# Designing a minibinder against an Appr-1-p processing domain protein

This bacterial Appr-1-p processing domain protein poses a mixed chemical problem: a strand offers backbone hydrogen bonds, while the surface around it sets oily side chains beside charged ones. A binder, here 74 residues long, has to accommodate both. All structures and binding effects described here are computed, and none has been tested experimentally.

Target sequence: MPQTIAERFQIIQGDITQLQVEAIVNAANNELRPGGGVCGAIFAAAGYEQLKTACEQIGYCPTGEAVITSGFDLPVDWIIHTVGPIYQGKTEDAELLRQCYRSCMQFAGEERVRSLAFPLISTGSYGYPLREAIAIAVDAINAGLAQYPEIEQVYLVCYSQVDYQTAVQQVNR

Starting binder: MLEVTIPRVPADQFREAAAELVREAIARHPDLPPERWRVVRYDVEEEGSSDPADQYLAGRITLRYDPDLPRRRR

Initially, the binder's second strand pairs with the backbone of target Ile68 and Ser70, while binder arginines form salt bridges with target Glu65 and Glu111. Swaps name binder positions, and each variant is built on and compared with the best design so far.

## The second strand and its surroundings

Q: Could R38L+V40I+Y42W+R64H boost affinity for the target?

A: No, it is predicted to reduce binding. The variant has no reliable bound arrangement. It removes both arginines that paired with target Glu65 and enlarges two strand-pairing residues, but no single swap can be blamed.

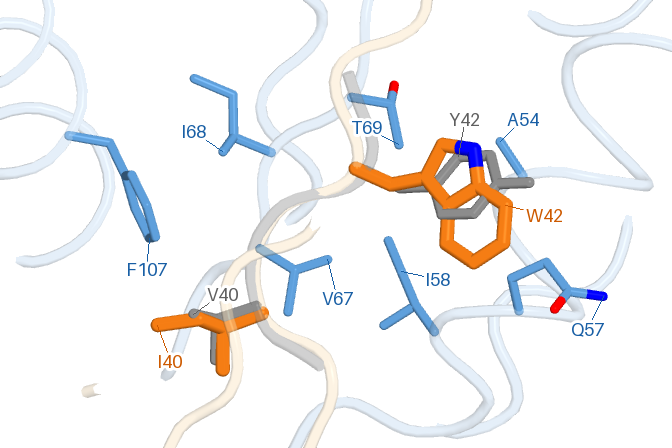
Y42W+V40I overlaid on the earlier pose near target Ile58 and Phe107, with old side chains gray, new ones orange and target residues blue. Each close-up shows one of several predicted models, with close polar atoms joined by dashes; only those that persist from model to model count as bonds in the text.

Q: What happens to binding with E46K?

A: Predicted binding improves, and the swap is kept. Binder Glu46 only grazed target Gln50, and the lysine has no lasting partner, so direct contacts do not explain the gain.

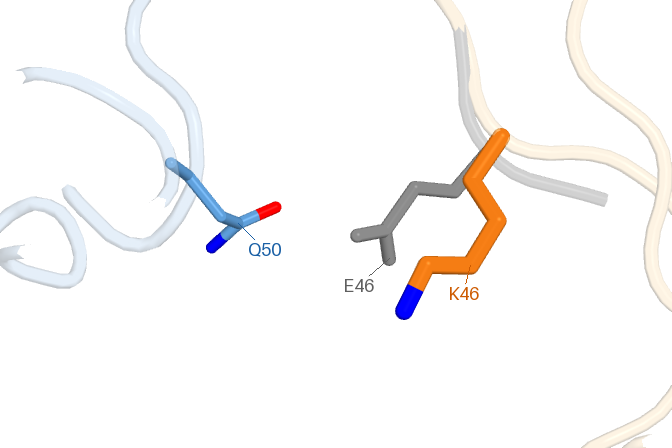
E46K beside target Gln50.

Q: Would ordering D43L+E45R+K46Y+E47L give me a better binder?

A: No, a worse one is predicted, with no dependable placement. Binder Asp43 had hydrogen-bonded to target Ser70 and rested against Trp78. Leucine's side chain cannot make that bond, though replacing binder Lys46 or the two glutamates may also matter.

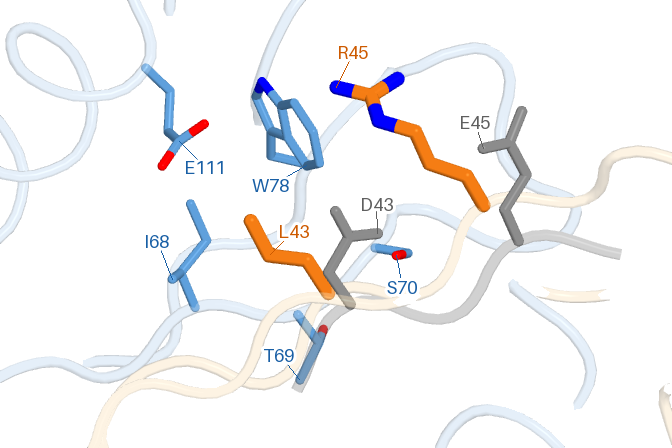
D43L+E45R near target Ser70, Trp78 and Glu111.

Q: Could A18L, in the first helix, strengthen binding?

A: No, modelled binding stays level. Alanine had no steady contact, and leucine only brushes target Gln57. Binder Pro70 gains contact with target Tyr60, while binder Asp43 and Val44 lose hydrogen bonds to target Ser70.

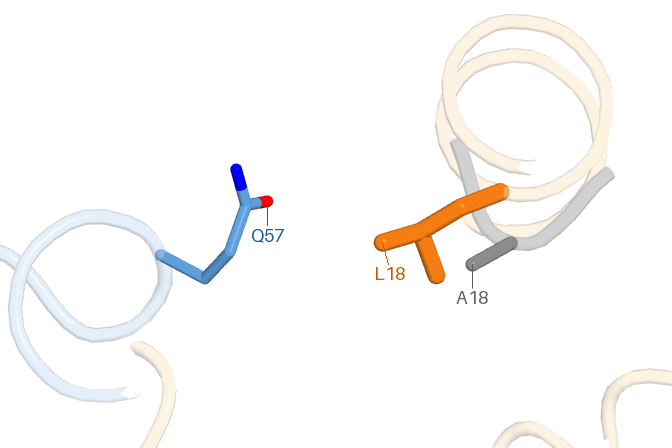
A18L beside target Gln57.

Q: What happens if we go with R38V?

A: Predicted binding gets much weaker, and the docking becomes uncertain. Binder Arg38 lay against target Pro62 and formed a salt bridge with Glu65. Valine has neither the reach nor the charge, which probably explains the loss.

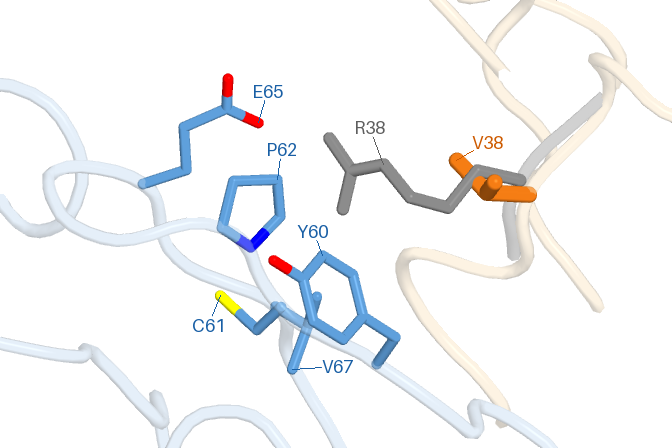
R38V overlaid on the earlier pose near target Pro62 and Glu65.

Q: Would V39S give me a better binder than I have now?

A: No, a worse one is expected. Both side chains touch target Ile58, but small, polar serine is presumably a poorer partner for that oily residue.

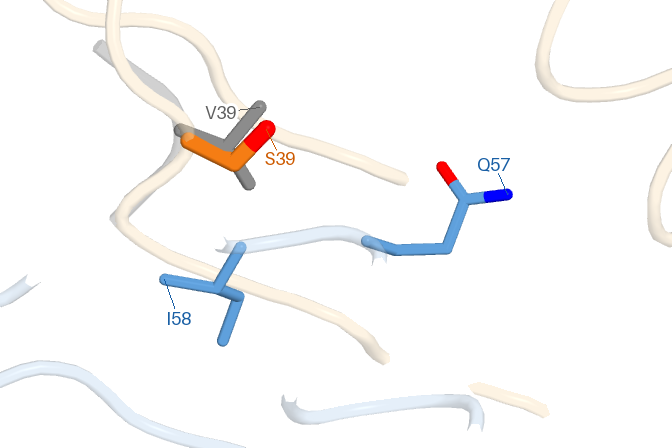
V39S near target Gln57 and Ile58.

## The helix, strands and tail

Q: Could R15Q+V22K+Y42V+R72E raise affinity?

A: No, predicted affinity hardly moves. Binder Gln15 hydrogen-bonds to target Glu56 and Gln57, where arginine made only glancing contact, and binder Lys22 adds bonds to that same Gln57. Binder Val42 maintains strand pairing but no longer reaches target Gln57, and binder Glu72 leaves target Tyr60. Gains and losses may cancel.

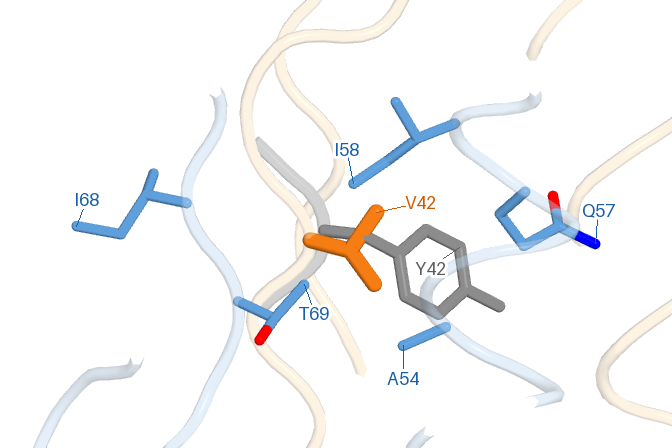
Y42V near target Ala54, Gln57 and Ile58.

Q: What does R72G do to binding?

A: Very little, by prediction. Binder Arg72, in the tail, leaned on target Tyr60. Glycine gives up that contact, suggesting it contributes little.

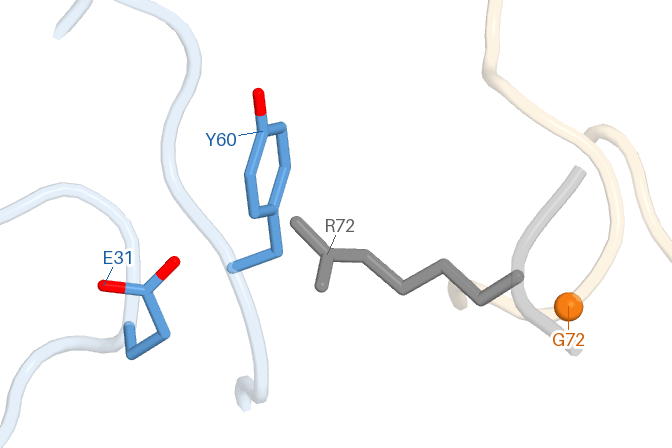
R72G near target Glu31 and Tyr60.

Q: Would ordering R38Q+Y42L+R60K+R72Q get me a better binder?

A: No, a far worse one is predicted, without a convincing bound structure. Glutamine cannot preserve binder Arg38's salt bridge to target Glu65, a plausible cause given R38V. However, the other swaps alter residues that met target Ile58, Glu111 and Tyr60.

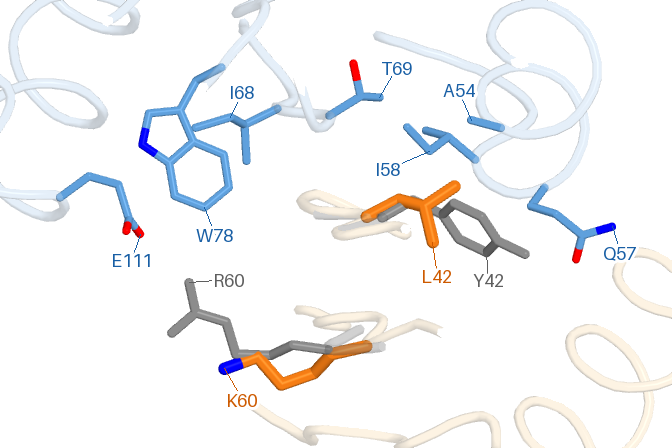
Y42L+R60K near target Ile58, Trp78 and Glu111.

Q: Could Q13R+E16A+E20A+K46P tighten binding?

A: No, computed binding falls sharply. None of the replaced residues held a steady target contact, yet the binder can no longer be placed reliably. Proline may disrupt the second strand, since it lacks a backbone amide hydrogen, but the three helix swaps could contribute.

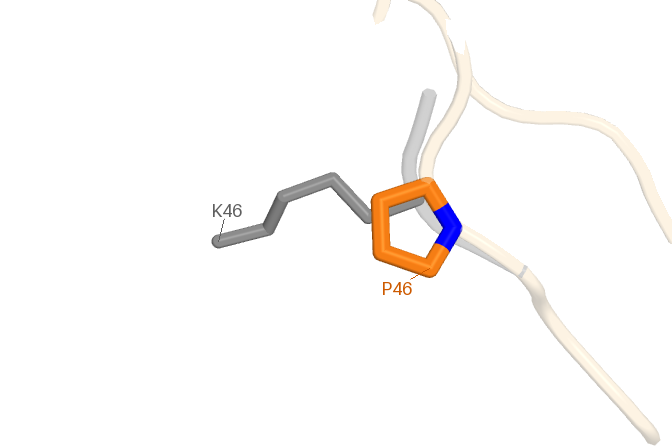
K46P overlaid on the earlier pose, with no target residue close enough to draw.

Q: What happens to binding with R72K?

A: It is roughly unchanged in the prediction. Lysine keeps the charge but loses arginine's contact with target Tyr60, which again appears dispensable.

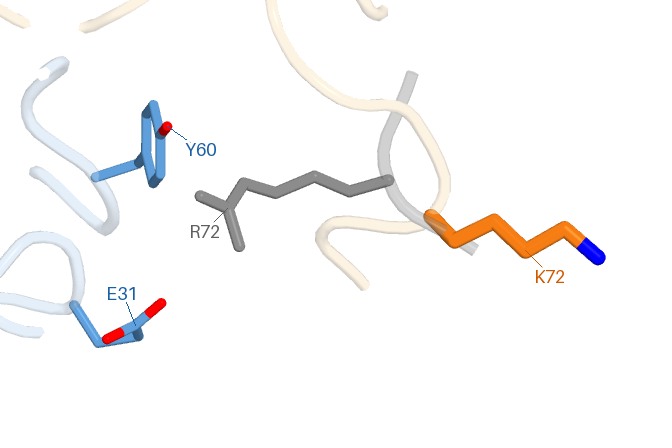
R72K near target Glu31 and Tyr60.

## The nonpolar middle of the interface

Q: Would choosing V39I give me a better binder?

A: Yes, a better one is predicted, and the swap is carried forward. Like valine, isoleucine sits against target Ile58, and its extra carbon may fill the space more snugly. Binder Arg15 also settles against target Gln57, although binder Val40 loses target Phe107 and binder Asp43 loses its bond to target Ser70.

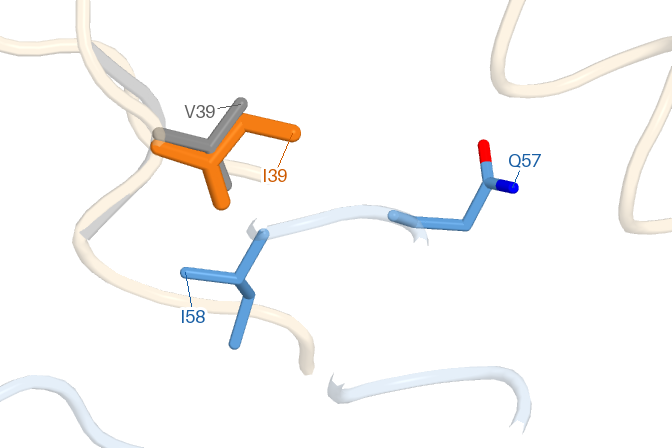
V39I near target Gln57 and Ile58.

Q: Could V40I boost affinity?

A: No, it is expected to stay level. Isoleucine retains the backbone hydrogen bond to target Ile68 and reaches Phe107. Binder Arg15 slips off target Gln57, perhaps offsetting that gain.

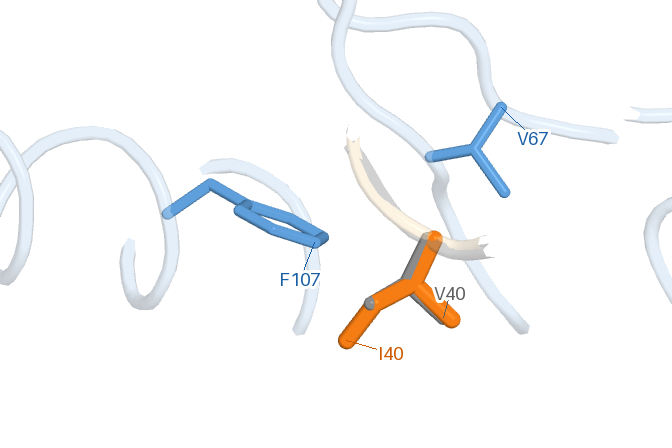
V40I near target Val67 and Phe107.

Q: What happens if we go with Y42L?

A: Modelled binding is about the same. Leucine preserves tyrosine's strand pairing and its contacts with target Ala54, Gln57 and Ile58, so the aromatic ring seems unnecessary. Binder Asp43 regains its bond to target Ser70, while binder Arg15 loses its packing against target Thr53 and Gln57.

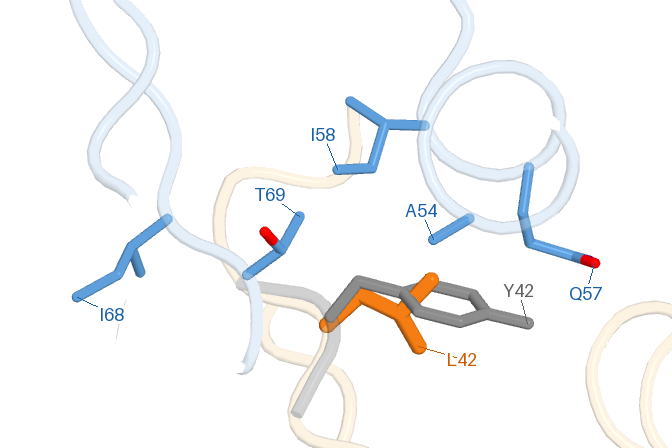
Y42L near target Ala54, Gln57 and Ile58.

Q: Would ordering R15T+V40I+Y42L+L57E improve on my current binder?

A: Yes, stronger binding is predicted, and all four swaps stay. Binder Thr15 touches target Thr53 and Gln57 as arginine did, adding a backbone hydrogen bond to the latter. Binder Ile40 reaches target Phe107, binder Leu42 preserves tyrosine's contacts, and binder position 57 still has no steady partner. V40I and Y42L were each neutral alone, so the gain may come from the other swaps or from the combination.

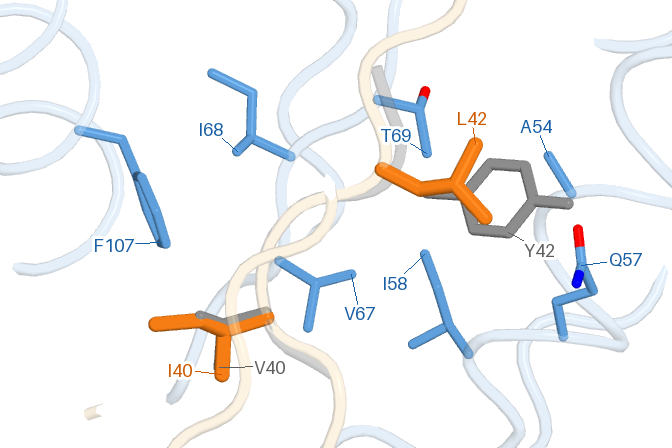
Y42L+V40I near target Ile58, Ile68 and Phe107.

Q: Could I39N strengthen binding?

A: No, predicted binding drops steeply, leaving no trustworthy bound arrangement. Polar asparagine replaces the isoleucine that met target Ile58. Together with the serine result, this suggests the position needs a hydrophobic side chain.

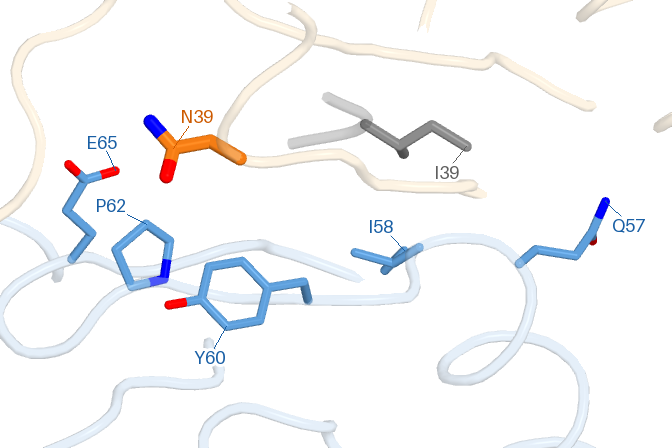
I39N overlaid on the earlier pose near target Gln57, Ile58 and Tyr60.

## The rim of the interface

Q: What does R73A do to binding?

A: The prediction is essentially unchanged. Neither residue at this tail position holds on to the target. A salt bridge between binder Lys46 and target Asp73, present in the best design so far, disappears without evident cost.

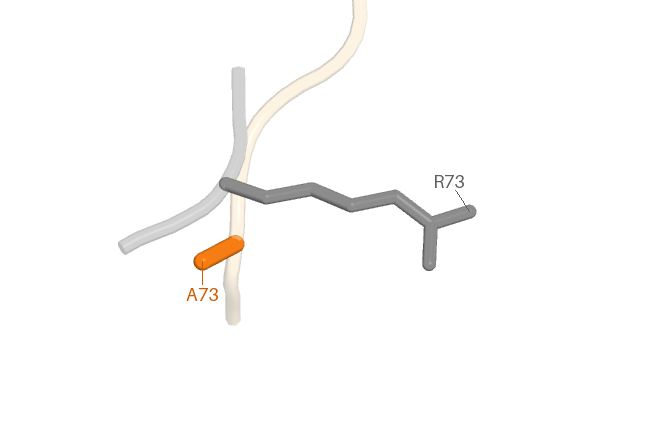
R73A, with no target residue close enough to draw.

Q: Would T15E+E24A+E45A+S49T give me a better binder?

A: No, a worse one is expected. Binder Glu15 still touches target Thr53 but loses threonine's packing and backbone bond with target Gln57. The bridge from binder Lys46 to target Asp73 also goes. The other three positions have no steady contacts before or after, making T15E a plausible but unproven cause.

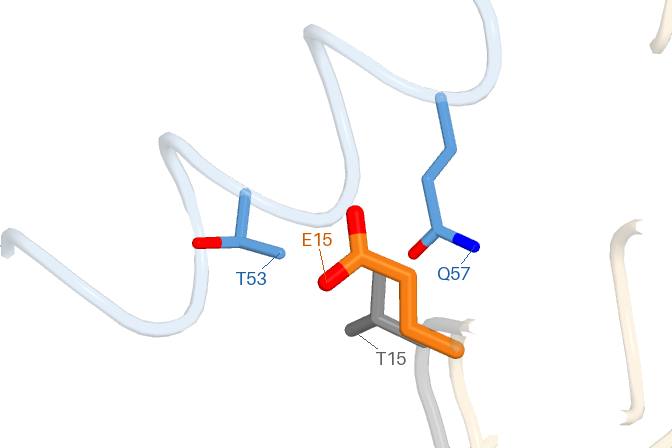
T15E near target Thr53 and Gln57.

## The whole interface

The overall best design carries R15T+V39I+V40I+Y42L+E46K+L57E and is predicted to bind far better than the start.

Final binder: MLEVTIPRVPADQFTEAAAELVREAIARHPDLPPERWRIIRLDVEKEGSSDPADQYEAGRITLRYDPDLPRRRR

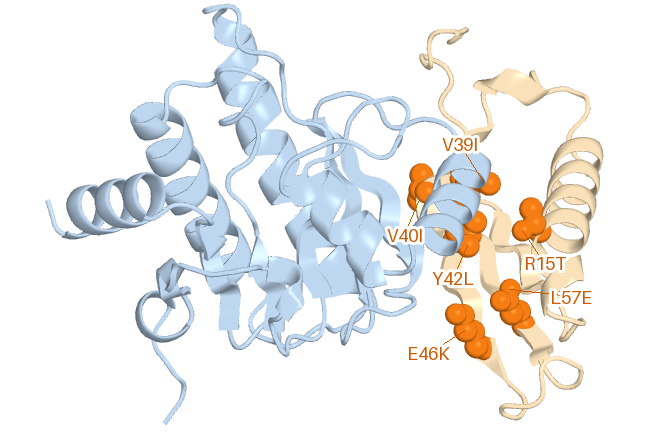
The final complex, with the target pale blue, the binder pale orange and side chains that differ from the start as orange spheres.

The predictions favor a binder strand whose positions 40, 42 and 44 make backbone hydrogen bonds to target Ile68 and Ser70. The clearest side-chain preferences are binder Arg38, pairing with target Glu65, and binder Ile39, against target Ile58. Binder Arg41 and Arg64 add salt bridges to target Glu111 and Glu65, though neither is varied alone.

Elsewhere on the binder, position 40 accepts valine or isoleucine, 42 accepts tyrosine or leucine, and 46 fares better with lysine than glutamate. Threonine suits position 15, at least in combination, and tail positions 72 and 73 tolerate change.

The predictions argue against removing binder Arg38 or making position 39 polar and, more tentatively, against proline at 46 or glutamate at 15.